The antibody Fv in these designs covered one face of an acyl carrier protein from an Actinomycetes bacterium. That surface joined the alanine-rich N-terminal helix, the end of a middle helix with its following loop, and the last helix and C-terminus. The binding changes described here, like the structures, came from computational prediction and were not observed experimentally.

Target sequence: MNGHKAAGDAVRALVLDEVLRIAPDIEPSALDDTADLRRTADLDSLDFQTLIEAIAARTGVVVPEGDYQQVRSLQGMTDYISSRMG

Starting Fv: VH: QVQLVQSGAEVKKPGSSVKVSCKASGGTLRNLYFSWVRQAPGQGLEWMGGIYLTIDFTNYAQKFQGRVTITADESTSTAYMELSSLRSEDTAVYYCARLEIPIGTLLFWGQGTLVTVSS VL: DIVMTQSPDSLAVSLGERATINCKSSQSLYNSKTQKNKLAWYQQKPGQPPKLLIYWASTRASGVPDRFSGSGSGTDFTLTISSLQAEDVAVYYCQQNHDFTYTFGQGTKVEIK

Structure prediction before any mutation:
């Protein structure tokens, strides 16, 4: 019945996993899902592009550069990916 | 190009279980999603559930919740569907199908596996 | 689960004539994030697995002839075969893929009159 919500939680876990691969010093419990990941995780432009490409490789969802505004936060990325997975 | 090859036909007694396999090969994307759809003789298509490998997420149709288990082995690119407590009305062709992202539809289908449940 | 209802259950159409199949869902299939209606149409011939014809309500899958078109939004959708050919004799299914479930309509059998 609530398959989209449960899938959203699974997508969030995948995104967080990729963030932690790039920025292993982050405490997951300290993340604000709505905060800008580049600031929160101290990601430069190359790190952020690496994150997006890693997620695309695992999920099949490509985020074009024109959509980067929608995926700046953990919540934004989760919503973007899960709405396009199915 | 993606190919889905399923295990062979099975004959089962009521009350038993069946496990059907679906091996994926080819294509440029990883095997992200496997879905299972069945069709009883002369009847329509019925979605049973699916597994999203990369997010470790499995979703079942309400009708089959509790009787169906869908799993996958990423190392062999093989998905499995197990249906327990079989009854005669479970006699059907069982298809695996792969979801294509971002389209979100079942684009690639296996050849189907006939499961016959009879005493 | 979202219920998908097709009409008619069967349809007989003369060669070269128009066939129209309707599909109604119990909930809106519109996804505001992607601005797509999560509705697909499949064709199935005897002894074969289904073949995808239309996705996102109106987008033809690769290799599908122009005579197949899909329309509609929200809860009401239509598959149209503008000039029925002999090879179009099949059962047609609508299917929703909204909310990570994939329910099918009951099917519509299309025959030559």

Numbering runs sequentially along each chain. Antibody residues are marked VH or VL, and unmarked residues belong to the target. Each variant was made from, and compared with, the best design so far, called the reference.

## VH I55L

VH Ile55, in CDR-H2, lay against a hydrophobic patch formed by Ala10, Val11, Leu14 and Met85. Replacing it with leucine left predicted binding about the same, so the reference stood. Leucine covered the same residues, suggesting that the patch accepted either branching pattern in a side chain of this size.

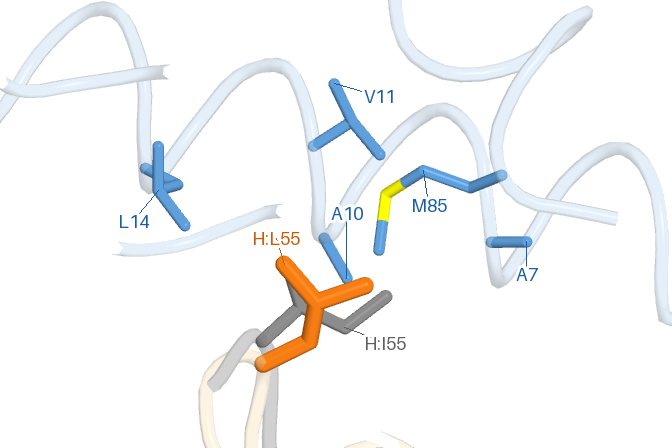
VH I55L near Ala10, Val11, Leu14 and Met85, with the old side chain gray, the new one orange and target residues blue. The close-ups each come from a single predicted structure, whose polar contacts are dashed; only those that persist from model to model count as bonds in the text.

## VL Y102H

VL Tyr102, in CDR-L3, only grazed the C-terminal Gly86. Histidine here was predicted to stabilize the complex, and this variant became the reference. The new side chain made no lasting contact with the target, so the contacts did not explain the gain.

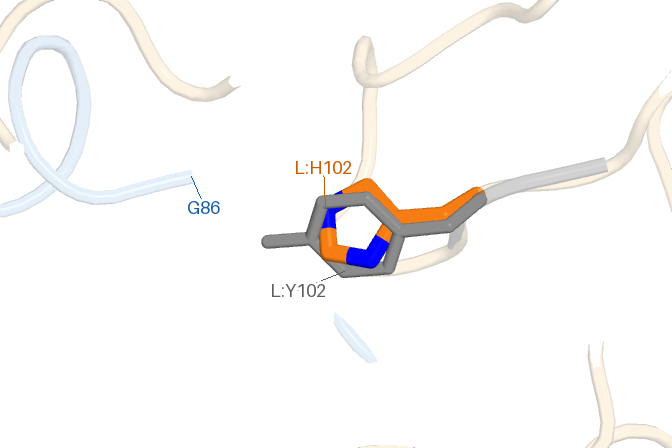
VL Y102H beside Gly86.

## VL D99S

VL Asp99, also in CDR-L3, rested against His4. With serine in its place, affinity was expected to fall, and the aspartate was kept. Serine merely brushed Gly86, while neighbouring VL Phe100 lost its packing on Ser82 and Met85. The aspartate may have helped seat the loop against both ends of the target chain.

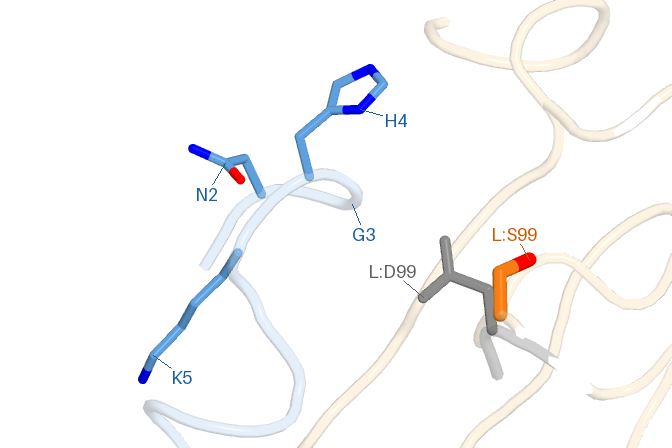
VL D99S with Asn2, Gly3, His4 and Lys5.

## VH R30F

VH Arg30, in CDR-H1, skimmed Ala56, Ala57 and Arg58. Phenylalanine was neither superior nor inferior by the score and was not adopted. Its ring only just reached Ala57 and Arg58, so the position was probably too peripheral for the exchange to matter.

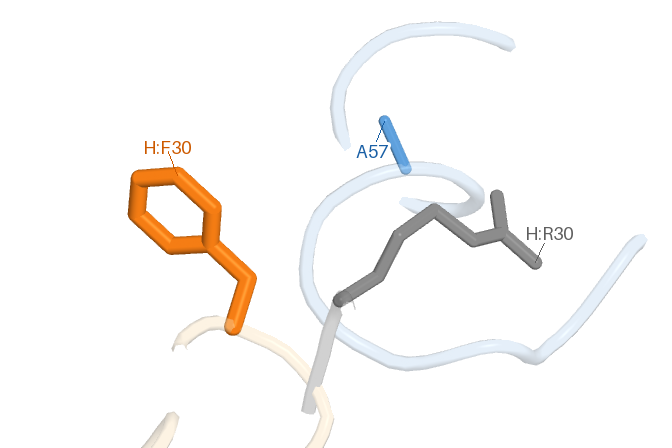
VH R30F near Ala57, with the old binder laid onto the new pose.

## VL T34W

VL Thr34, in CDR-L1, leaned on Ser83 and Arg84. Tryptophan made little difference to predicted affinity, and threonine stayed. The indole met the same partners, VL Lys33 lost contact with Ser83, and VH Ile101 reached Val61. This polar edge apparently had room for a large ring but little to offer it.

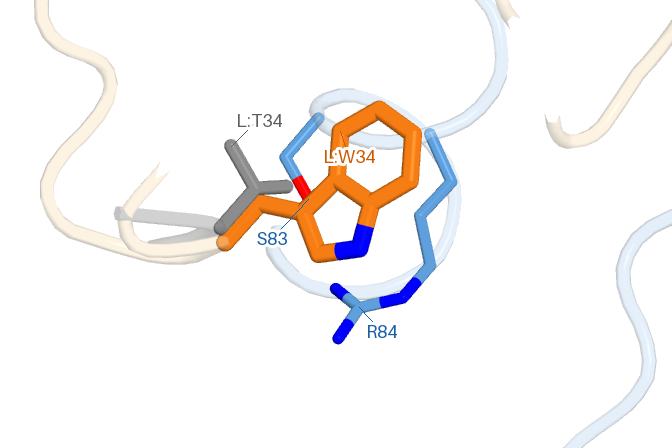
VL T34W against Ser83 and Arg84.

## VH F57V

VH Phe57, in CDR-H2, spread over Gly3, Ala6 and Ala7. Shrinking it to valine was predicted to weaken binding, so the reference was unchanged. Valine touched only Ala7, and VH Ile55 lost Leu14, although VH Arg30 gained a hydrogen bond to the Ala57 backbone. Glycine and alanine leave a shallow helix surface, which a broad ring probably covered better.

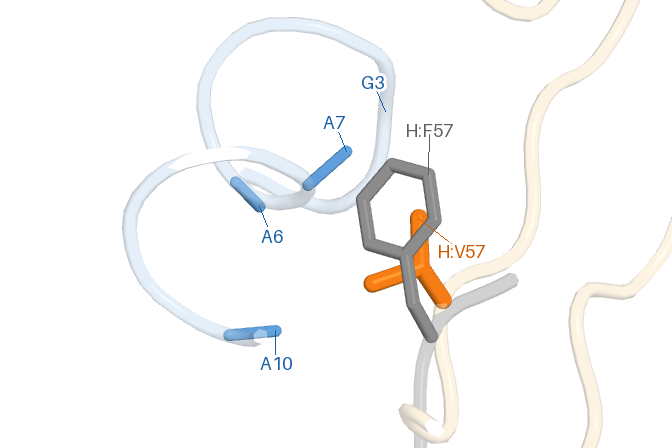
VH F57V with Gly3, Ala6, Ala7 and Ala10.

## VH Y52F

VH Tyr52, in CDR-H2, packed against Met85. Removing its hydroxyl left the predicted stability of the complex essentially unchanged, and the replacement was set aside. Phenylalanine kept the Met85 contact, suggesting that the hydroxyl was dispensable. New contacts elsewhere, from VH Ile101 to Val61 and from VL His102 to the Gly86 backbone, brought no net benefit.

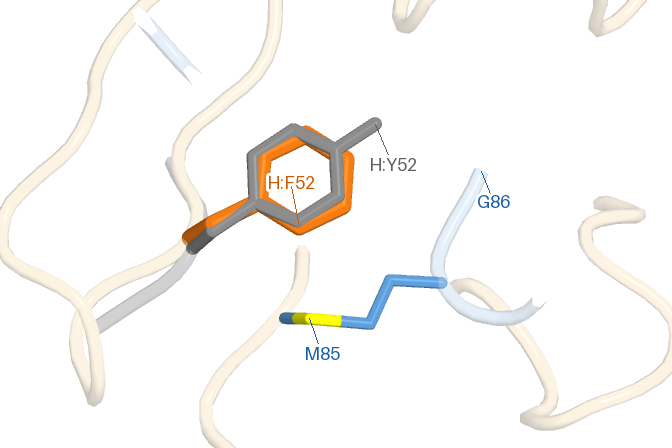
VH Y52F beside Met85 and Gly86.

## VH T54W

VH Thr54, in CDR-H2, sat against Arg58. Tryptophan was predicted to destabilize the complex greatly and was discarded. It reached Leu14, Thr59 and Met85, but VH Tyr33 lost both its hydrogen bond to the Thr59 backbone and its Met85 packing, and VH Ile55 lost Val11. The bulky ring seemed to displace its neighbours, a cost that new backbone hydrogen bonds from VH Asn31 and VH Tyr52 did not repay.

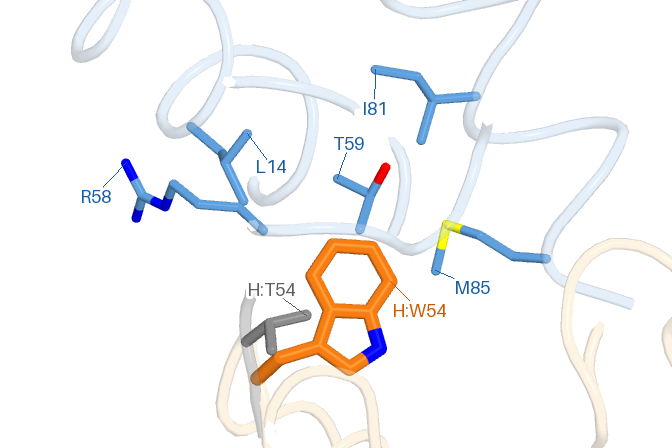
VH T54W among Leu14, Arg58, Thr59, Ile81 and Met85.

## VL F100W

VL Phe100, in CDR-L3, bridged Ala7 on the first helix and Ser82, Met85 and Gly86 at the C-terminus. Tryptophan was expected to enhance affinity and joined VL His102 in a new reference. It kept those partners, extended to Val11 and formed a backbone-to-backbone hydrogen bond with Gly86. The larger ring probably filled the space between the helices more completely.

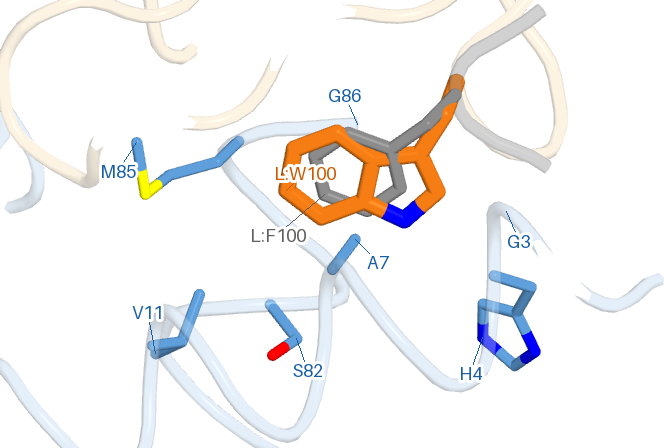
VL F100W with His4, Ala7, Val11, Ser82, Met85 and Gly86.

## VH I101Y

VH Ile101, in CDR-H3, pressed against Met85. The tyrosine variant was inferior by the score and was dropped. Tyrosine still packed on Met85 and added a hydrogen bond to its backbone, but adjacent VH Pro102 came away from Arg84. The ring may have fitted the loop's position less well than a compact aliphatic group.

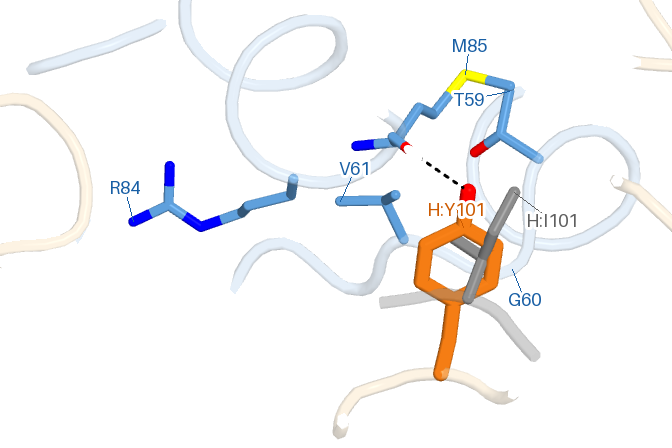
VH I101Y near Val61, Arg84 and Met85.

## VH I101S

Serine was next tried in place of VH Ile101 and its Met85 contact. It was predicted to weaken binding severely, so isoleucine remained. Serine made only glancing contact with Thr59, Gly60, Arg84 and Met85, and VL Trp100 lost its hydrogen bond with Gly86. Taken with the tyrosine result, this suggested a need for a medium-sized hydrophobic side chain against the methionine.

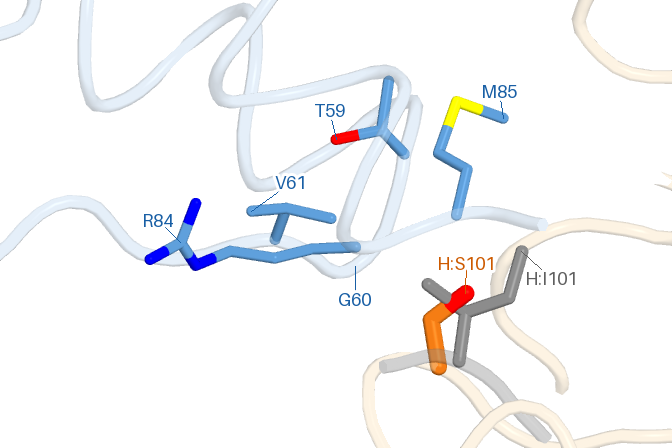
VH I101S near Thr59, Gly60, Arg84 and Met85.

## VH T54Y

In the current reference, VH Thr54 packed on Arg58 and hydrogen-bonded to its backbone. Tyrosine was expected to reduce affinity and was not retained. It lost that bond and scarcely touched Leu14 or Arg58. Since both aromatic replacements fared poorly, the site probably lacked a good fit for a large ring.

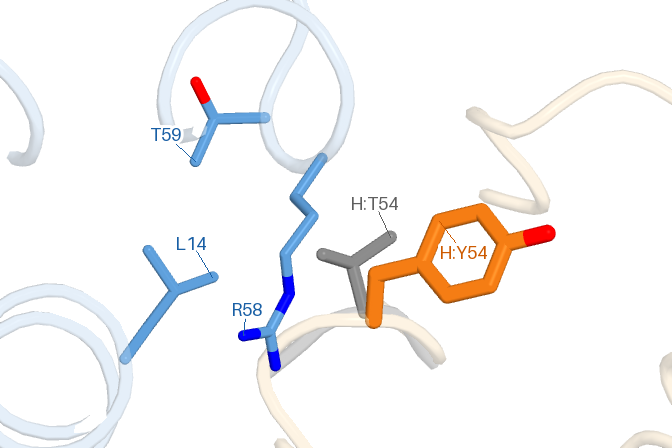
VH T54Y with Leu14, Arg58 and Thr59.

## VL W100L

VL Trp100 contacted Ala7, Val11, Ser82, Met85 and Gly86, with a backbone hydrogen bond to the last. Leucine was far inferior by the score, leaving the reference in place. It packed only on Gly86, without the hydrogen bond, while VH Phe57 lost Gly3 and VH Pro102 lost Arg84. Hydrophobicity alone seemed insufficient without the breadth to span the helices.

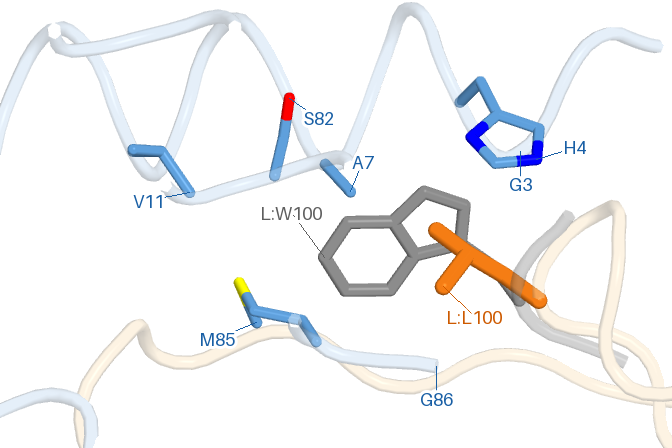
VL W100L with Ala7, Val11, Ser82, Met85 and Gly86.

## VL W100Y

Tyrosine then replaced VL Trp100 at the same junction of the first helix and C-terminus. This was predicted to destabilize the complex, though less than leucine had, and tryptophan was kept. Tyrosine retained Ala7, Met85 and Gly86 and hydrogen-bonded to the Ser82 backbone, but missed Val11 and the Gly86 hydrogen bond. The series suggested that broad aromatic coverage mattered more than an added hydroxyl.

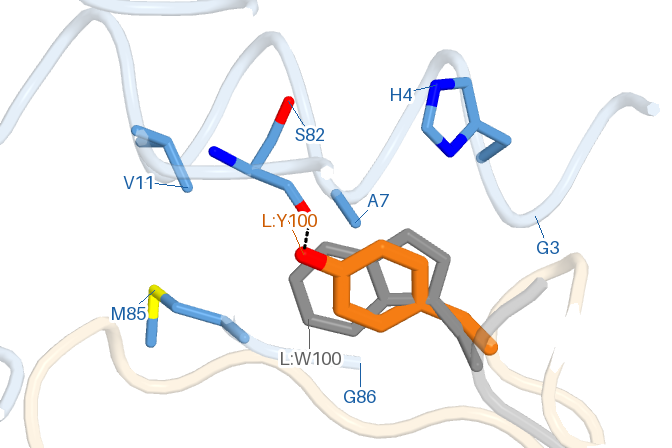
VL W100Y with Ala7, Val11, Ser82, Met85 and Gly86.

## VH Y33E

VH Tyr33, in CDR-H1, packed on Met85 and hydrogen-bonded to the backbone of Arg58 and Thr59. Glutamate was expected to reduce affinity and was not carried forward. It held no steady contact with the target, even with Arg58 nearby. A carboxylate can neither donate hydrogen bonds to carbonyls at a helix end nor cover a methionine as a ring does, which likely explained the loss.

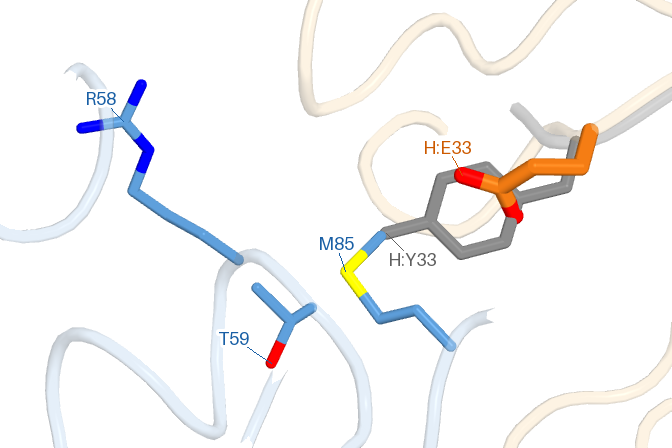
VH Y33E near Arg58, Thr59 and Met85.

## VL K33N

VL Lys33, in CDR-L1, formed a salt bridge with Asp79 and touched Ser83. Asparagine was predicted to strengthen binding, and this variant became the reference. It kept the Ser83 contact and traded the salt bridge for a hydrogen bond to Arg84, while VH Thr54 lost its hold on Arg58. A short neutral amide may have suited the neighbourhood of Arg84 better than a flexible positive side chain.

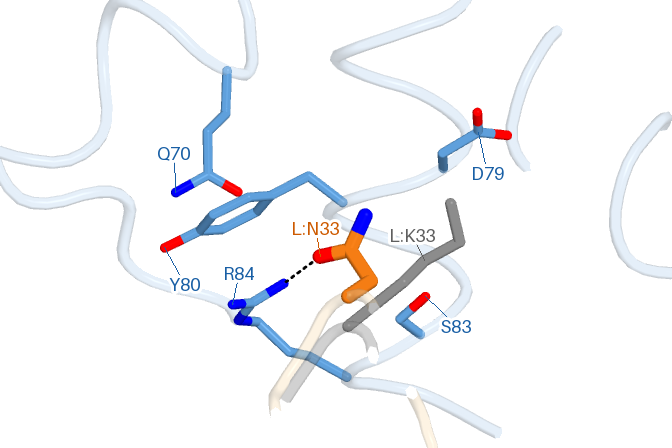
VL K33N with Asp79, Ser83 and Arg84.

## What the predictions favored

The best design combined VL K33N/F100W/Y102H with an unchanged VH. It was far superior to the starting Fv by the score, and its interface was modelled with confidence.

Final Fv: VH: QVQLVQSGAEVKKPGSSVKVSCKASGGTLRNLYFSWVRQAPGQGLEWMGGIYLTIDFTNYAQKFQGRVTITADESTSTAYMELSSLRSEDTAVYYCARLEIPIGTLLFWGQGTLVTVSS VL: DIVMTQSPDSLAVSLGERATINCKSSQSLYNSNTQKNKLAWYQQKPGQPPKLLIYWASTRASGVPDRFSGSGSGTDFTLTISSLQAEDVAVYYCQQNHDWTHTFGQGTKVEIK

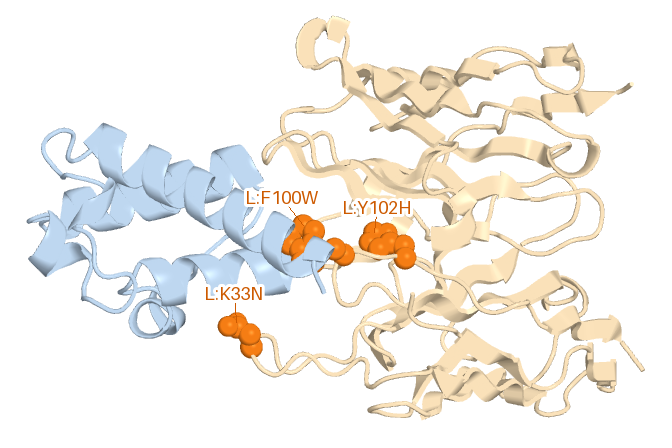
The final complex, with the target pale blue, the binder pale orange and side chains that differ from the start as orange spheres.

The predictions favored hydrophobic enclosure of Met85, chiefly by tryptophan at VL 100, isoleucine at VH 101 and tyrosine at VH 33, whose hydroxyl could also reach the Thr59 backbone. Tyrosine or phenylalanine served at VH 52. The first helix suited isoleucine or leucine at VH 55 and a broad ring at VH 57. At the polar edge, the model preferred asparagine at VL 33 facing Arg84 and aspartate at VL 99 beside His4, while VL Lys38 bonded to the Ser83 backbone. Histidine was favored at VL 102, for reasons that remained unclear.

The replacements to avoid, by these predictions, were large rings at VH 54, smaller side chains at VH 57 or VL 100, serine or tyrosine at VH 101, serine at VL 99 and glutamate at VH 33. Aromatic bulk at VH 30 or VL 34 offered no predicted gain.